# Nanobody design against a DinB-like protein

The target is a DinB-like domain-containing protein from Acidobacteriota.

Target sequence: MLLFSIEFKWRRDVSEAAYIADELREIHEGNAWHGPSLREALDGITAEQAAARAIESAHSIWEIVGHITGWENVFSLRLEGTQTKAPDEDFPPVHKVSEEDWKQALAELDGTHARLLKVIASLSDAKLDEMIAGTGYSVRYLLHGIVRHHVYHAGQIVLLRKALLSEEPAGD

Starting nanobody, numbered sequentially along the chain: QVQLVESGGGLVQAGGSLRLSCAASGSDKRYYFWGWYRQAPGKQRELVAAIISRGNTGYADSVKGRFTLSRDNAKNTVYLQMNSLKPEDTAVYYCNVDTGDDYWGQGTQVTVSS

In silico complex, binder last:
């Protein structure tokens, strides 16, 4: 098997890490291959809608946003070579329902996303096969996991948005 | 806009302790990341310890158990308590803050003599 043939498929204008960062950017910000991006799914959602339990046994949109933010912080630290525990609160509760706090939560989501992209873009291809301390998986495995994690939760938010925007009869 | 002032570096004998401080000032108060990097001569800069917006901390394996990061929100300051120092900890230590924009301190020298 010729190494040249395999490298030719991956020798575009960008590194593997940069390619994955671009994929994550699209999934978060827009032009995602699969459907609405995370930001598109959140567009126009009010604080009251975000805090609502549209599906009784499911997390609210706001709790899912907090979950994504918390995990992206942890992913960034792990990619930079630290041993970092899972977030203390996997789905942080919403203590106050206000548009100001919702806008702050969205700003935090976007800020942690931007930092995560910078961390990914700083990775060399040689780093991708390194194991992440304390986790049992490689950098490459984590990068693909981050993409899947983002898509998974974007799908949940899309469904919750649809449930909130459907006008169900008042006779629950 | 954020300005960072590092302090607490210096020369110490192996086994000793130092406490680094990074005080932030300016208009931005939302810190998504606040941490310490270090760079020894001829080596790449490495993350030593960081605290993120939700309170999680991360430590490099080489310092875990010896270094402790803490934050004083009232003083807008992060501390790195460095105990059981080794000659291998000799480096310039840089404070880094991310608010959406990336800010770096000027660096403070830590030298650990054998």
């Amino acid at each position: 098997m010729l190494l040249f043939s395999i490298e030719f498929k991956w020798r575009r204008d960008v590194s593997e890490a940069a390619y994955i960062a671009d994929e994550l950017r699209e999934i978060h910000e827009g032009n995602a291959w699969h459907g609405p991006s995370l930001r598109e799914a959140l567009d126009g959602i009010t604080a009251e809608q975000a805090a609502a339990r549209a599906i009784e046994s499911a997390h609210s949109i706001w709790e899912i946003v907090g979950h994504i933010t918390g995990w992206e912080n942890v992913f960034s630290l792990r990619l930079e070579g630290t041993q970092t525990k899972a977030p203390d609160e996997d789905f942080p509760p919403v203590h106050k329902v206000s548009e100001e706090d919702w806008k702050q939560a969205l700003a935090e989501l976007d800020g942690t996303h931007a930092r995560l992209l910078k961390v990914i873009a700083s990775l060399s291809d040689a780093k991708l096969d390194e194991m992440i301390a304390g986790t049992g998986y490689s950098v490459r495995y984590l990068l693909h996991g981050i993409v899947r994690h983002h898509v998974y939760h974007a799908g949940q938010i899309v469904l919750l948005r649809k449930a909130l925007l459907s006008e169900e009869p008042a006779g629950d | 806009q954020v300005q960072l002032v590092e302090s607490g570096g210096g020369l110490v004998q192996a086994g000793g302790s130092l406490r680094l401080s990074c005080a932030a000032s300016g208009s931005d108060k939302r810190y998504y990341f606040w941490g310490w990097y270090r760079q020894a001569p001829g080596k790449q800069r490495e993350l030593v310890a960081a605290i993120i917006s939700r309170g999680n901390t991360g430590y490099a394996d080489s310092v875990k158990g010896r270094f402790t990061l803490s934050r004083d929100n009232a003083k807008n300051t992060v501390y790195l308590q460095m105990n059981s120092l080794k000659p291998e900890d000799t480096a310039v230590y840089y404070c880094n803050v991310d608010t959406g924009d990336d800010y770096w301190g000027q660096g403070t020298q830590v030298t650990v003599s054998s």

All structures and binding effects described here are predicted by computation, and none has been measured.

1. R54H+Y59Q+D98Q ranks far lower than the starting design, which remains the baseline. Before the swaps, the binder's Arg54 forms a salt bridge with target Glu108, its Tyr59 pairs backbone to backbone with target Gln83, and its Asp98 forms salt bridges with target Arg115 and Lys118. The variant cannot be placed reliably on the target, so its contacts are unknown. Losing complementary charges is a plausible cause, but no single swap can be blamed.

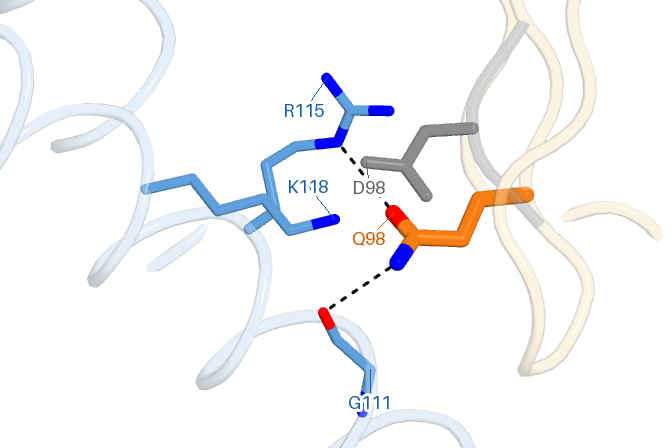
D98Q near target Gly111, Arg115 and Lys118, with the old side chain in gray, the new one in orange and target residues in blue. The close-ups each come from a single predicted structure, whose polar contacts are dashed; the text follows the consensus of the predictions, so the two can differ.

2. R30P increases predicted affinity and becomes the baseline. Arg30, in the binder's CDR1, rests against Gln104 on a target helix, whereas proline only grazes that residue. The contacts do not explain the gain. Proline restricts the backbone, so it may hold the loop in a useful shape.

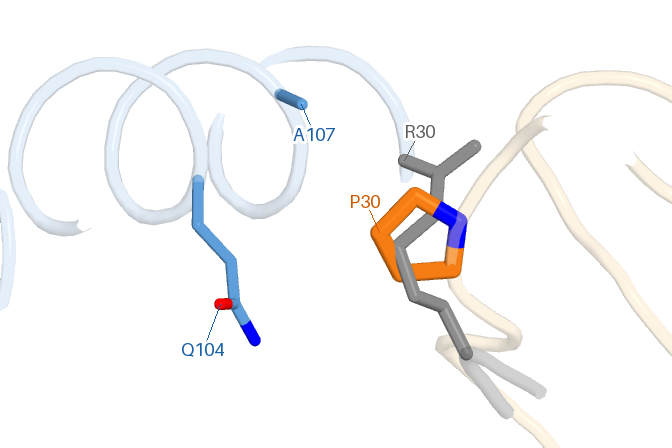
R30P beside target Gln104 and Ala107.

3. With G58Y, predicted affinity decreases sharply, and the swap is dropped. Gly58 in the binder's CDR2 lies in light contact with target Leu77 and the loop from Thr82 to Thr84. The tyrosine variant has no dependable binding pose. Glycine has no side chain, and this close approach probably leaves no room for an aromatic ring.

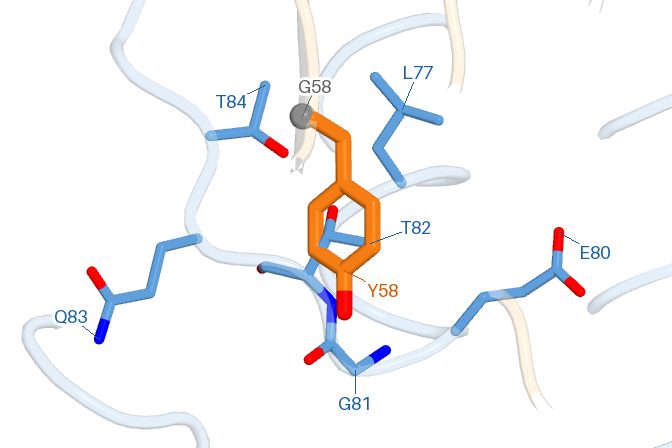
G58Y laid onto the earlier design's pose, with target Leu77 and Glu80 through Thr84.

4. N96I+G100T+D102Q, all in CDR3, ranks lower and is not kept. The binder's Asn96 hydrogen-bonds to target Arg115, and its Asp102 forms a salt bridge with target Lys118. Their replacements only brush this basic patch, and binder Thr100 loses the faint contact that glycine makes with target Gly111. The lost polar interactions may account for the decrease, though the swaps are not tested separately.

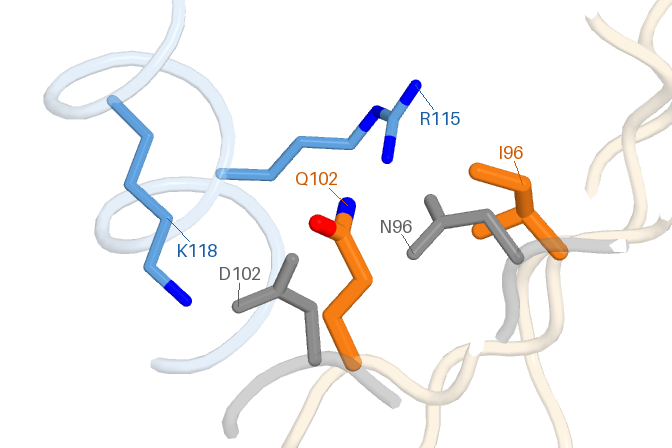
D102Q and N96I with target Arg115 and Lys118.

5. Y32I ranks far higher and joins Pro30 in the baseline. The binder's Tyr32 lies against target Glu108 and Gly111, and isoleucine keeps those contacts while also reaching target Arg115. Binder Pro30 now settles against target Ala107 and Glu108, and binder Arg54 hydrogen-bonds to the backbone of target Gly66, although some contact with target Gln83 is lost. A glycine leaves a shallow hollow on a helix, and a compact, branched hydrophobic side chain probably fits there better than a long ring.

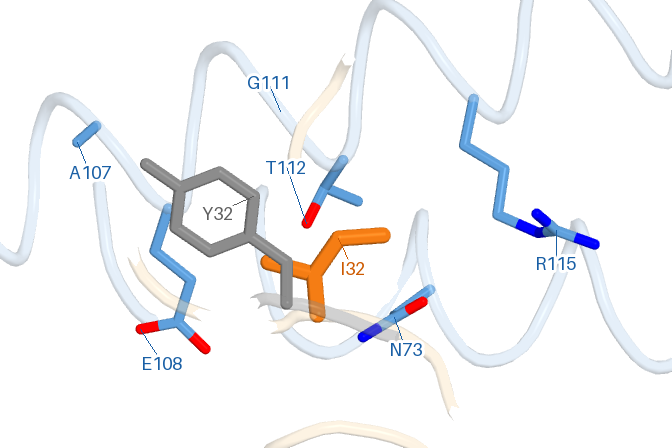
Y32I among target Ala107, Glu108, Gly111, Thr112 and Arg115.

6. T99S decreases predicted affinity, so threonine stays. Thr99 in the binder's CDR3 has only a glancing contact with target Gly111, and serine has no consistent contact. So small a difference does not explain the result, though threonine's extra methyl group might help support the loop.

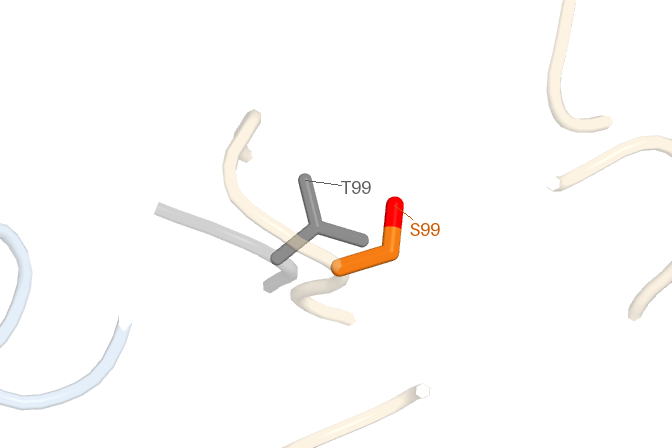
T99S, with no target residue close enough to be drawn.

7. R54N ranks about level with the baseline and is not adopted. The binder's Arg54 gives up its salt bridge with target Glu108 and its hydrogen bond to the target Gly66 backbone, leaving an asparagine that just reaches target Pro87. Meanwhile, binder Asn56 gains packing against target Lys85, and the backbone of binder Thr57 bonds to target Thr84. The salt bridge appears dispensable, perhaps because these loop contacts compensate.

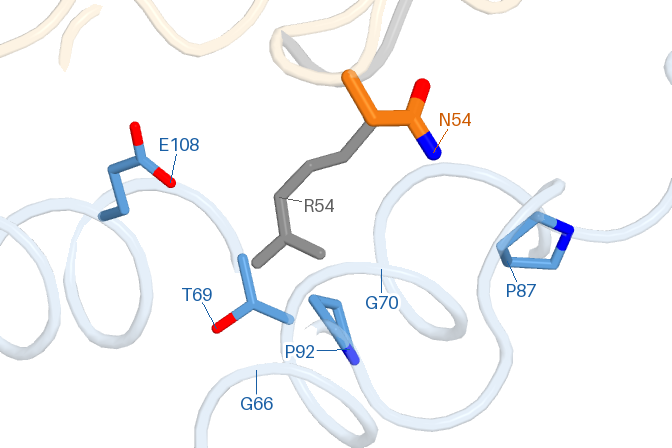
R54N with target Gly66, Thr69, Gly70, Pro87 and Glu108.

8. I52T leaves predicted affinity essentially unchanged, and the baseline stands. Either side chain at this CDR2 position sits against target Asn73 and Leu77, and threonine adds a hydrogen bond to Asn73. Among other shifts, binder Tyr59 regains its backbone pairing with target Gln83, while binder Arg54 and Asn56 lose hydrogen bonds to the target backbone. The gains and losses may roughly cancel.

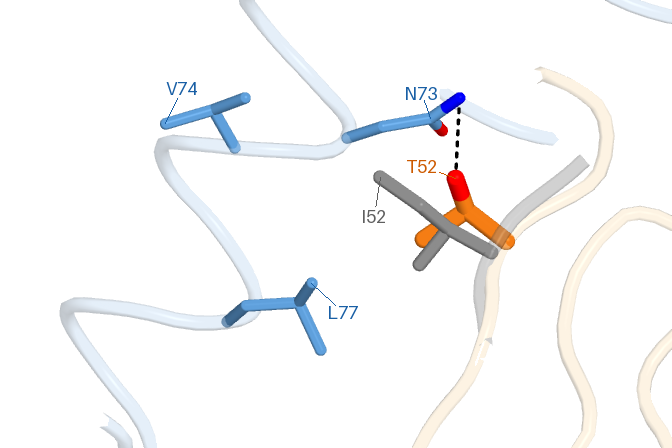
I52T beside target Asn73, Val74 and Leu77.

9. G58D ranks far lower and is discarded. Where the binder's glycine only skims the target loop, aspartate hydrogen-bonds to target Thr82 and Thr84 and presses against the latter. Binder Arg54 also loses its bond to target Gly66. The new hydrogen bonds probably fail to repay the cost of crowding a charged group into a tight space and removing its surrounding water. As with tyrosine, the site seems to prefer no side chain.

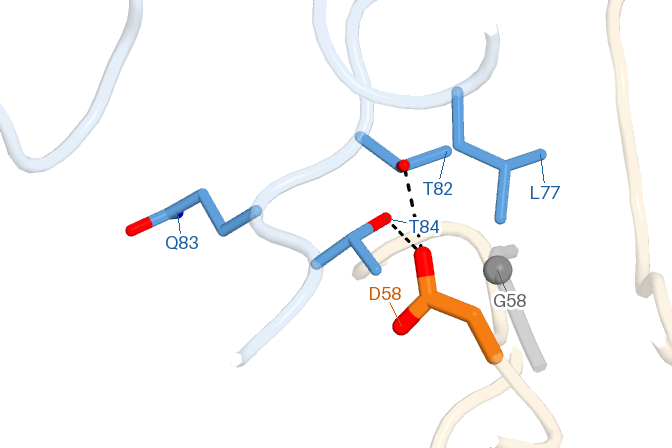
G58D with target Leu77, Thr82, Gln83 and Thr84.

10. P30R+I32Y+R54L brings a large decrease in predicted affinity, and the baseline is retained. The binder's Arg30 forms a salt bridge with target Glu108, while its Leu54 cannot maintain the one that Arg54 makes. Binder Tyr32 bonds to the backbone of target Ala107 but lacks isoleucine's contact with target Arg115. Reversing both earlier CDR1 gains is the likely cause, although leucine's share is unknown.

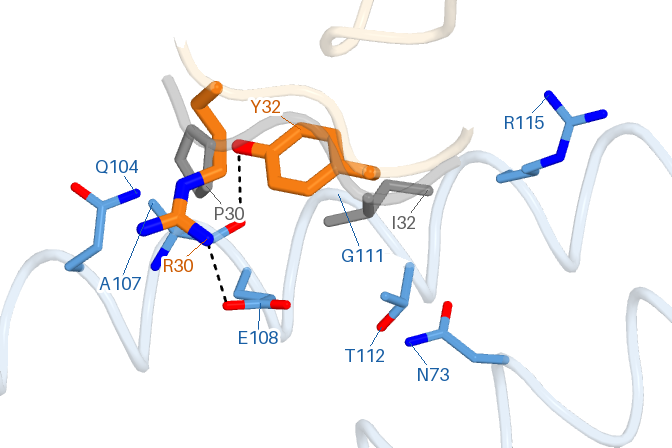
I32Y and P30R with target Gln104, Ala107, Glu108, Gly111 and Arg115.

11. P30Y ranks lower, so proline is kept. The binder's Pro30 lies against target Gln104, Ala107 and Glu108, and tyrosine misses Ala107. Nearby, binder Ile32 loses its packing against target Glu108 and Arg115. The large ring may disturb how CDR1 sits on the helix, at a cost that contacts gained elsewhere with target Gln83 and Arg115 do not cover.

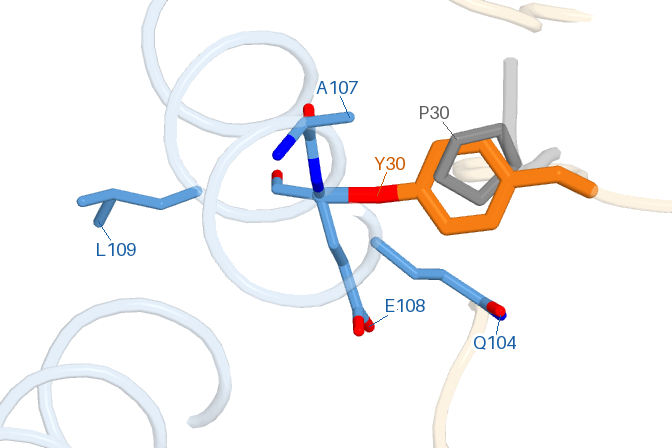
P30Y near target Gln104, Ala107, Glu108 and Leu109.

12. Predicted affinity decreases steeply with F33Y+A50G+G58T, and none of the swaps is kept. In the baseline, binder Phe33 rests against target Leu77 and Arg115, while binder Ala50 and Gly58 lightly touch the same leucine. No trustworthy pose emerges for the variant. Crowding at binder position 58 would agree with trials 3 and 9, but the other swaps could also disrupt the fit around target Leu77.

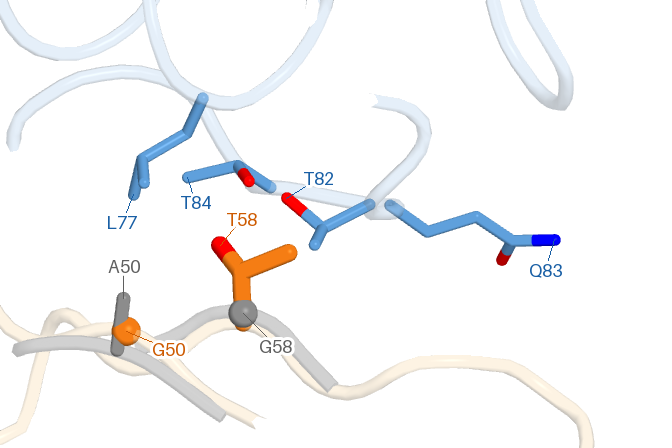
G58T and A50G laid onto the earlier design's pose, with target Leu77 and Thr82 through Thr84.

13. I32S+D98I+G100Q ranks far lower, leaving the baseline as it is. The swaps replace the binder's Ile32, which lies along the target helix, its Asp98, which pairs with target Arg115 and Lys118, and its Gly100, which skims the same helix. The variant's placement is too uncertain to read contacts from. Losing hydrophobic packing and charge pairing together is a reasonable explanation, with their shares unresolved.

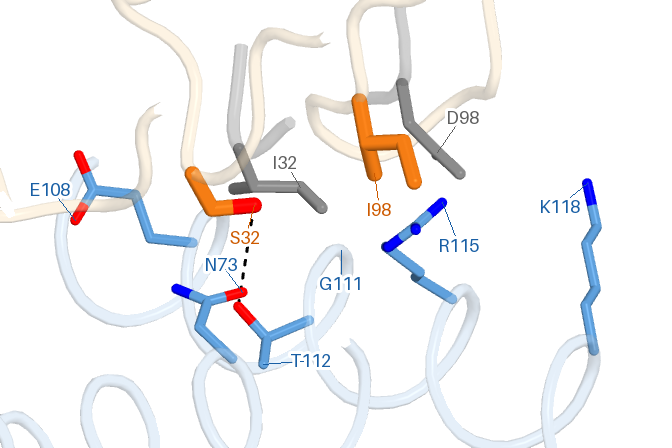
I32S and D98I with target Glu108, Gly111, Thr112, Arg115 and Lys118.

14. I52T+R54N+T57I ranks higher, and all three CDR2 swaps enter the baseline. Binder Thr52 keeps isoleucine's contacts with target Asn73 and Leu77. Binder Asn54 exchanges arginine's links to target Gly66 and Glu108 for packing against target Gly70 and Asn73, with a hydrogen bond to the latter. Binder position 57, previously in faint contact, now bonds through its backbone to target Thr84, and binder Asn56 gains contacts with target Val74 and Thr84. Since I52T and R54N are each neutral alone, the gain may come from T57I or from the swaps jointly reseating the loop.

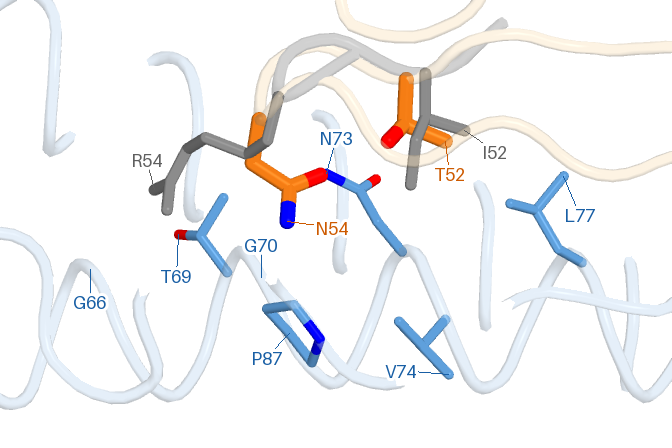
R54N and I52T with target Gly66, Gly70, Asn73, Val74 and Leu77.

15. Y31I+I32H+N56I decreases predicted affinity and is set aside. Binder position 31 has no lasting target contact either way. Binder His32 keeps target Glu108 and Gly111 but lacks isoleucine's reach to Thr112 and Arg115. Binder Ile56 sits against target Asn73, Val74 and Pro87, without asparagine's hydrogen bonds to target Thr84 and the Lys85 backbone. Either the reduced helix coverage or the lost polar contacts could be responsible.

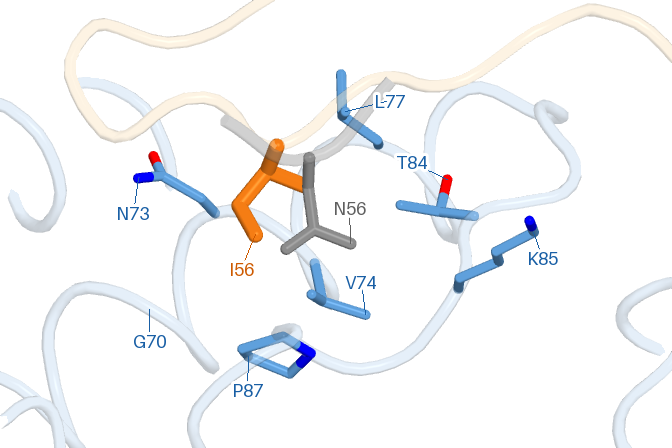
N56I among target Asn73, Val74, Thr84, Lys85 and Pro87.

16. P30H ranks about the same, and the baseline keeps proline. Histidine in the binder retains the contact with target Gln104 but loses those with Ala107 and Glu108, which suggests that they contribute little here. Unlike tyrosine in trial 11, it leaves the packing of binder Ile32 intact. That may explain why it is tolerated, although the two trials start from different baselines.

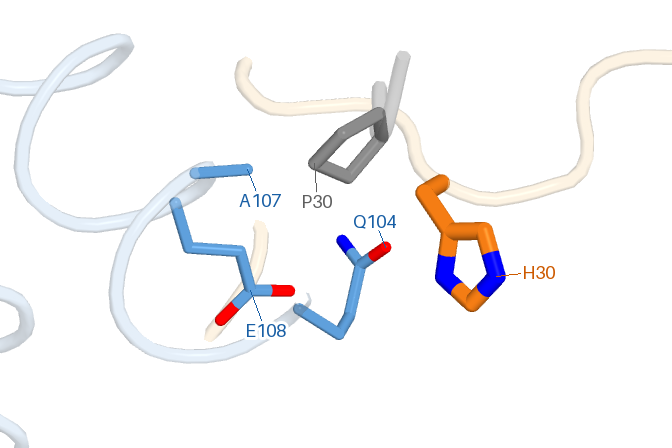
P30H beside target Gln104, Ala107 and Glu108.

17. With I32D+S53Y+N96M, the design ranks far lower and is rejected. Binder Asp32 keeps only a trace of contact with target Gly111. The binder's Tyr53 leans on target Glu108 in place of serine's hydrogen bond to target Asn73, and its Met96 loses asparagine's bond to target Arg115. Binder Asn56 also loses its bonds to the target loop. An acid near target Glu108 is probably a poor substitute for isoleucine, but any of these losses could contribute.

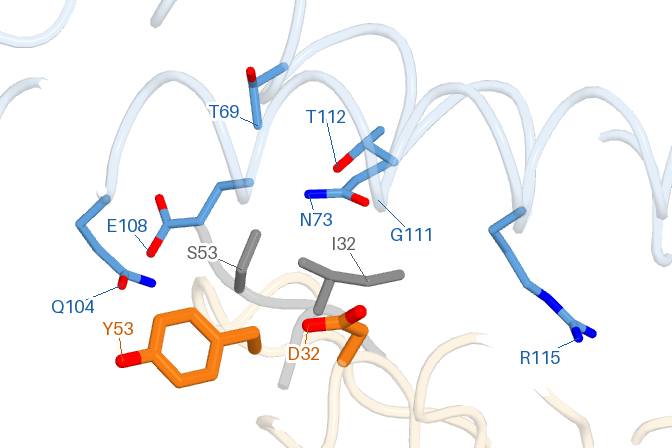
I32D and S53Y with target Asn73, Glu108, Gly111, Thr112 and Arg115.

18. I32F+N54S+D101N ranks lower, and the baseline holds. Binder Phe32 covers target Ala107, Glu108 and Gly111 but misses Thr112 and Arg115, much as the other rings at this position do. Binder Ser54 keeps the hydrogen bond to target Asn73 without asparagine's packing, and binder Asn101 loses a marginal contact with target Lys118. Hydrogen bonds from CDR2 to target Thr84 and Lys85 also disappear, so the cost may be spread across several loops.

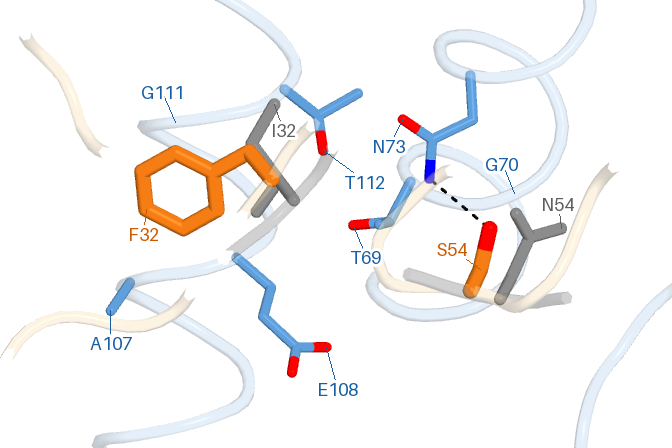
I32F and N54S with target Gly70, Asn73, Ala107, Glu108 and Gly111.

The best design overall is the baseline from trial 14. It carries R30P+Y32I+I52T+R54N+T57I, ranks far higher than the starting nanobody and has a confidently predicted interface.

Final sequence: QVQLVESGGGLVQAGGSLRLSCAASGSDKPYIFWGWYRQAPGKQRELVAAITSNGNIGYADSVKGRFTLSRDNAKNTVYLQMNSLKPEDTAVYYCNVDTGDDYWGQGTQVTVSS

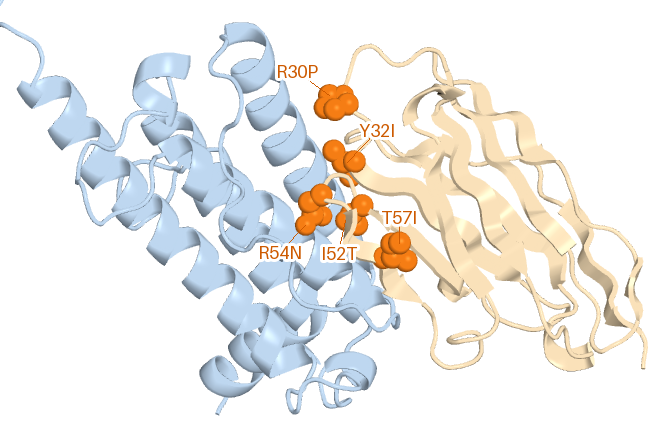
The whole final complex, with the target in pale blue, the binder in pale orange and the side chains that differ from the start as orange spheres.

Against the target helix running from Gln104 to Lys118, the predictions favor a compact, branched hydrophobic side chain at binder position 32. Isoleucine gives the clearest gain and covers target Glu108, Gly111, Thr112 and Arg115. At binder position 30, proline does better than arginine or tyrosine, and histidine is tolerated. The target's basic Arg115 and Lys118 appear to suit acidic and polar partners, supplied by binder Asp98, Asp102 and Asn96, although the evidence comes only from combined swaps.

In CDR2, the predictions favor Thr52, Asn54 and Ile57 as a set. Small polar side chains at binder positions 52 to 54 gather around target Asn73, while binder Asn56 and the backbone at positions 57 and 59 hydrogen-bond to the target loop from Gln83 to Lys85. The binder's framework also takes part, with Tyr37 bonding to target Glu80 and Arg115, Leu47 lying against target Glu80 and Thr82, and Asp61 bonding to target Gln83, but no trial varies these residues.

Above all, the predictions favor keeping binder Gly58, since every variant with a side chain there ranks far lower. They also argue against trimming binder Thr99 to serine and against tyrosine at binder position 32, where other rings, serine and aspartate also fare poorly in combined swaps. Extra hydrogen bonds alone are no reliable route to higher predicted affinity on this surface, where a close fit seems to count for more.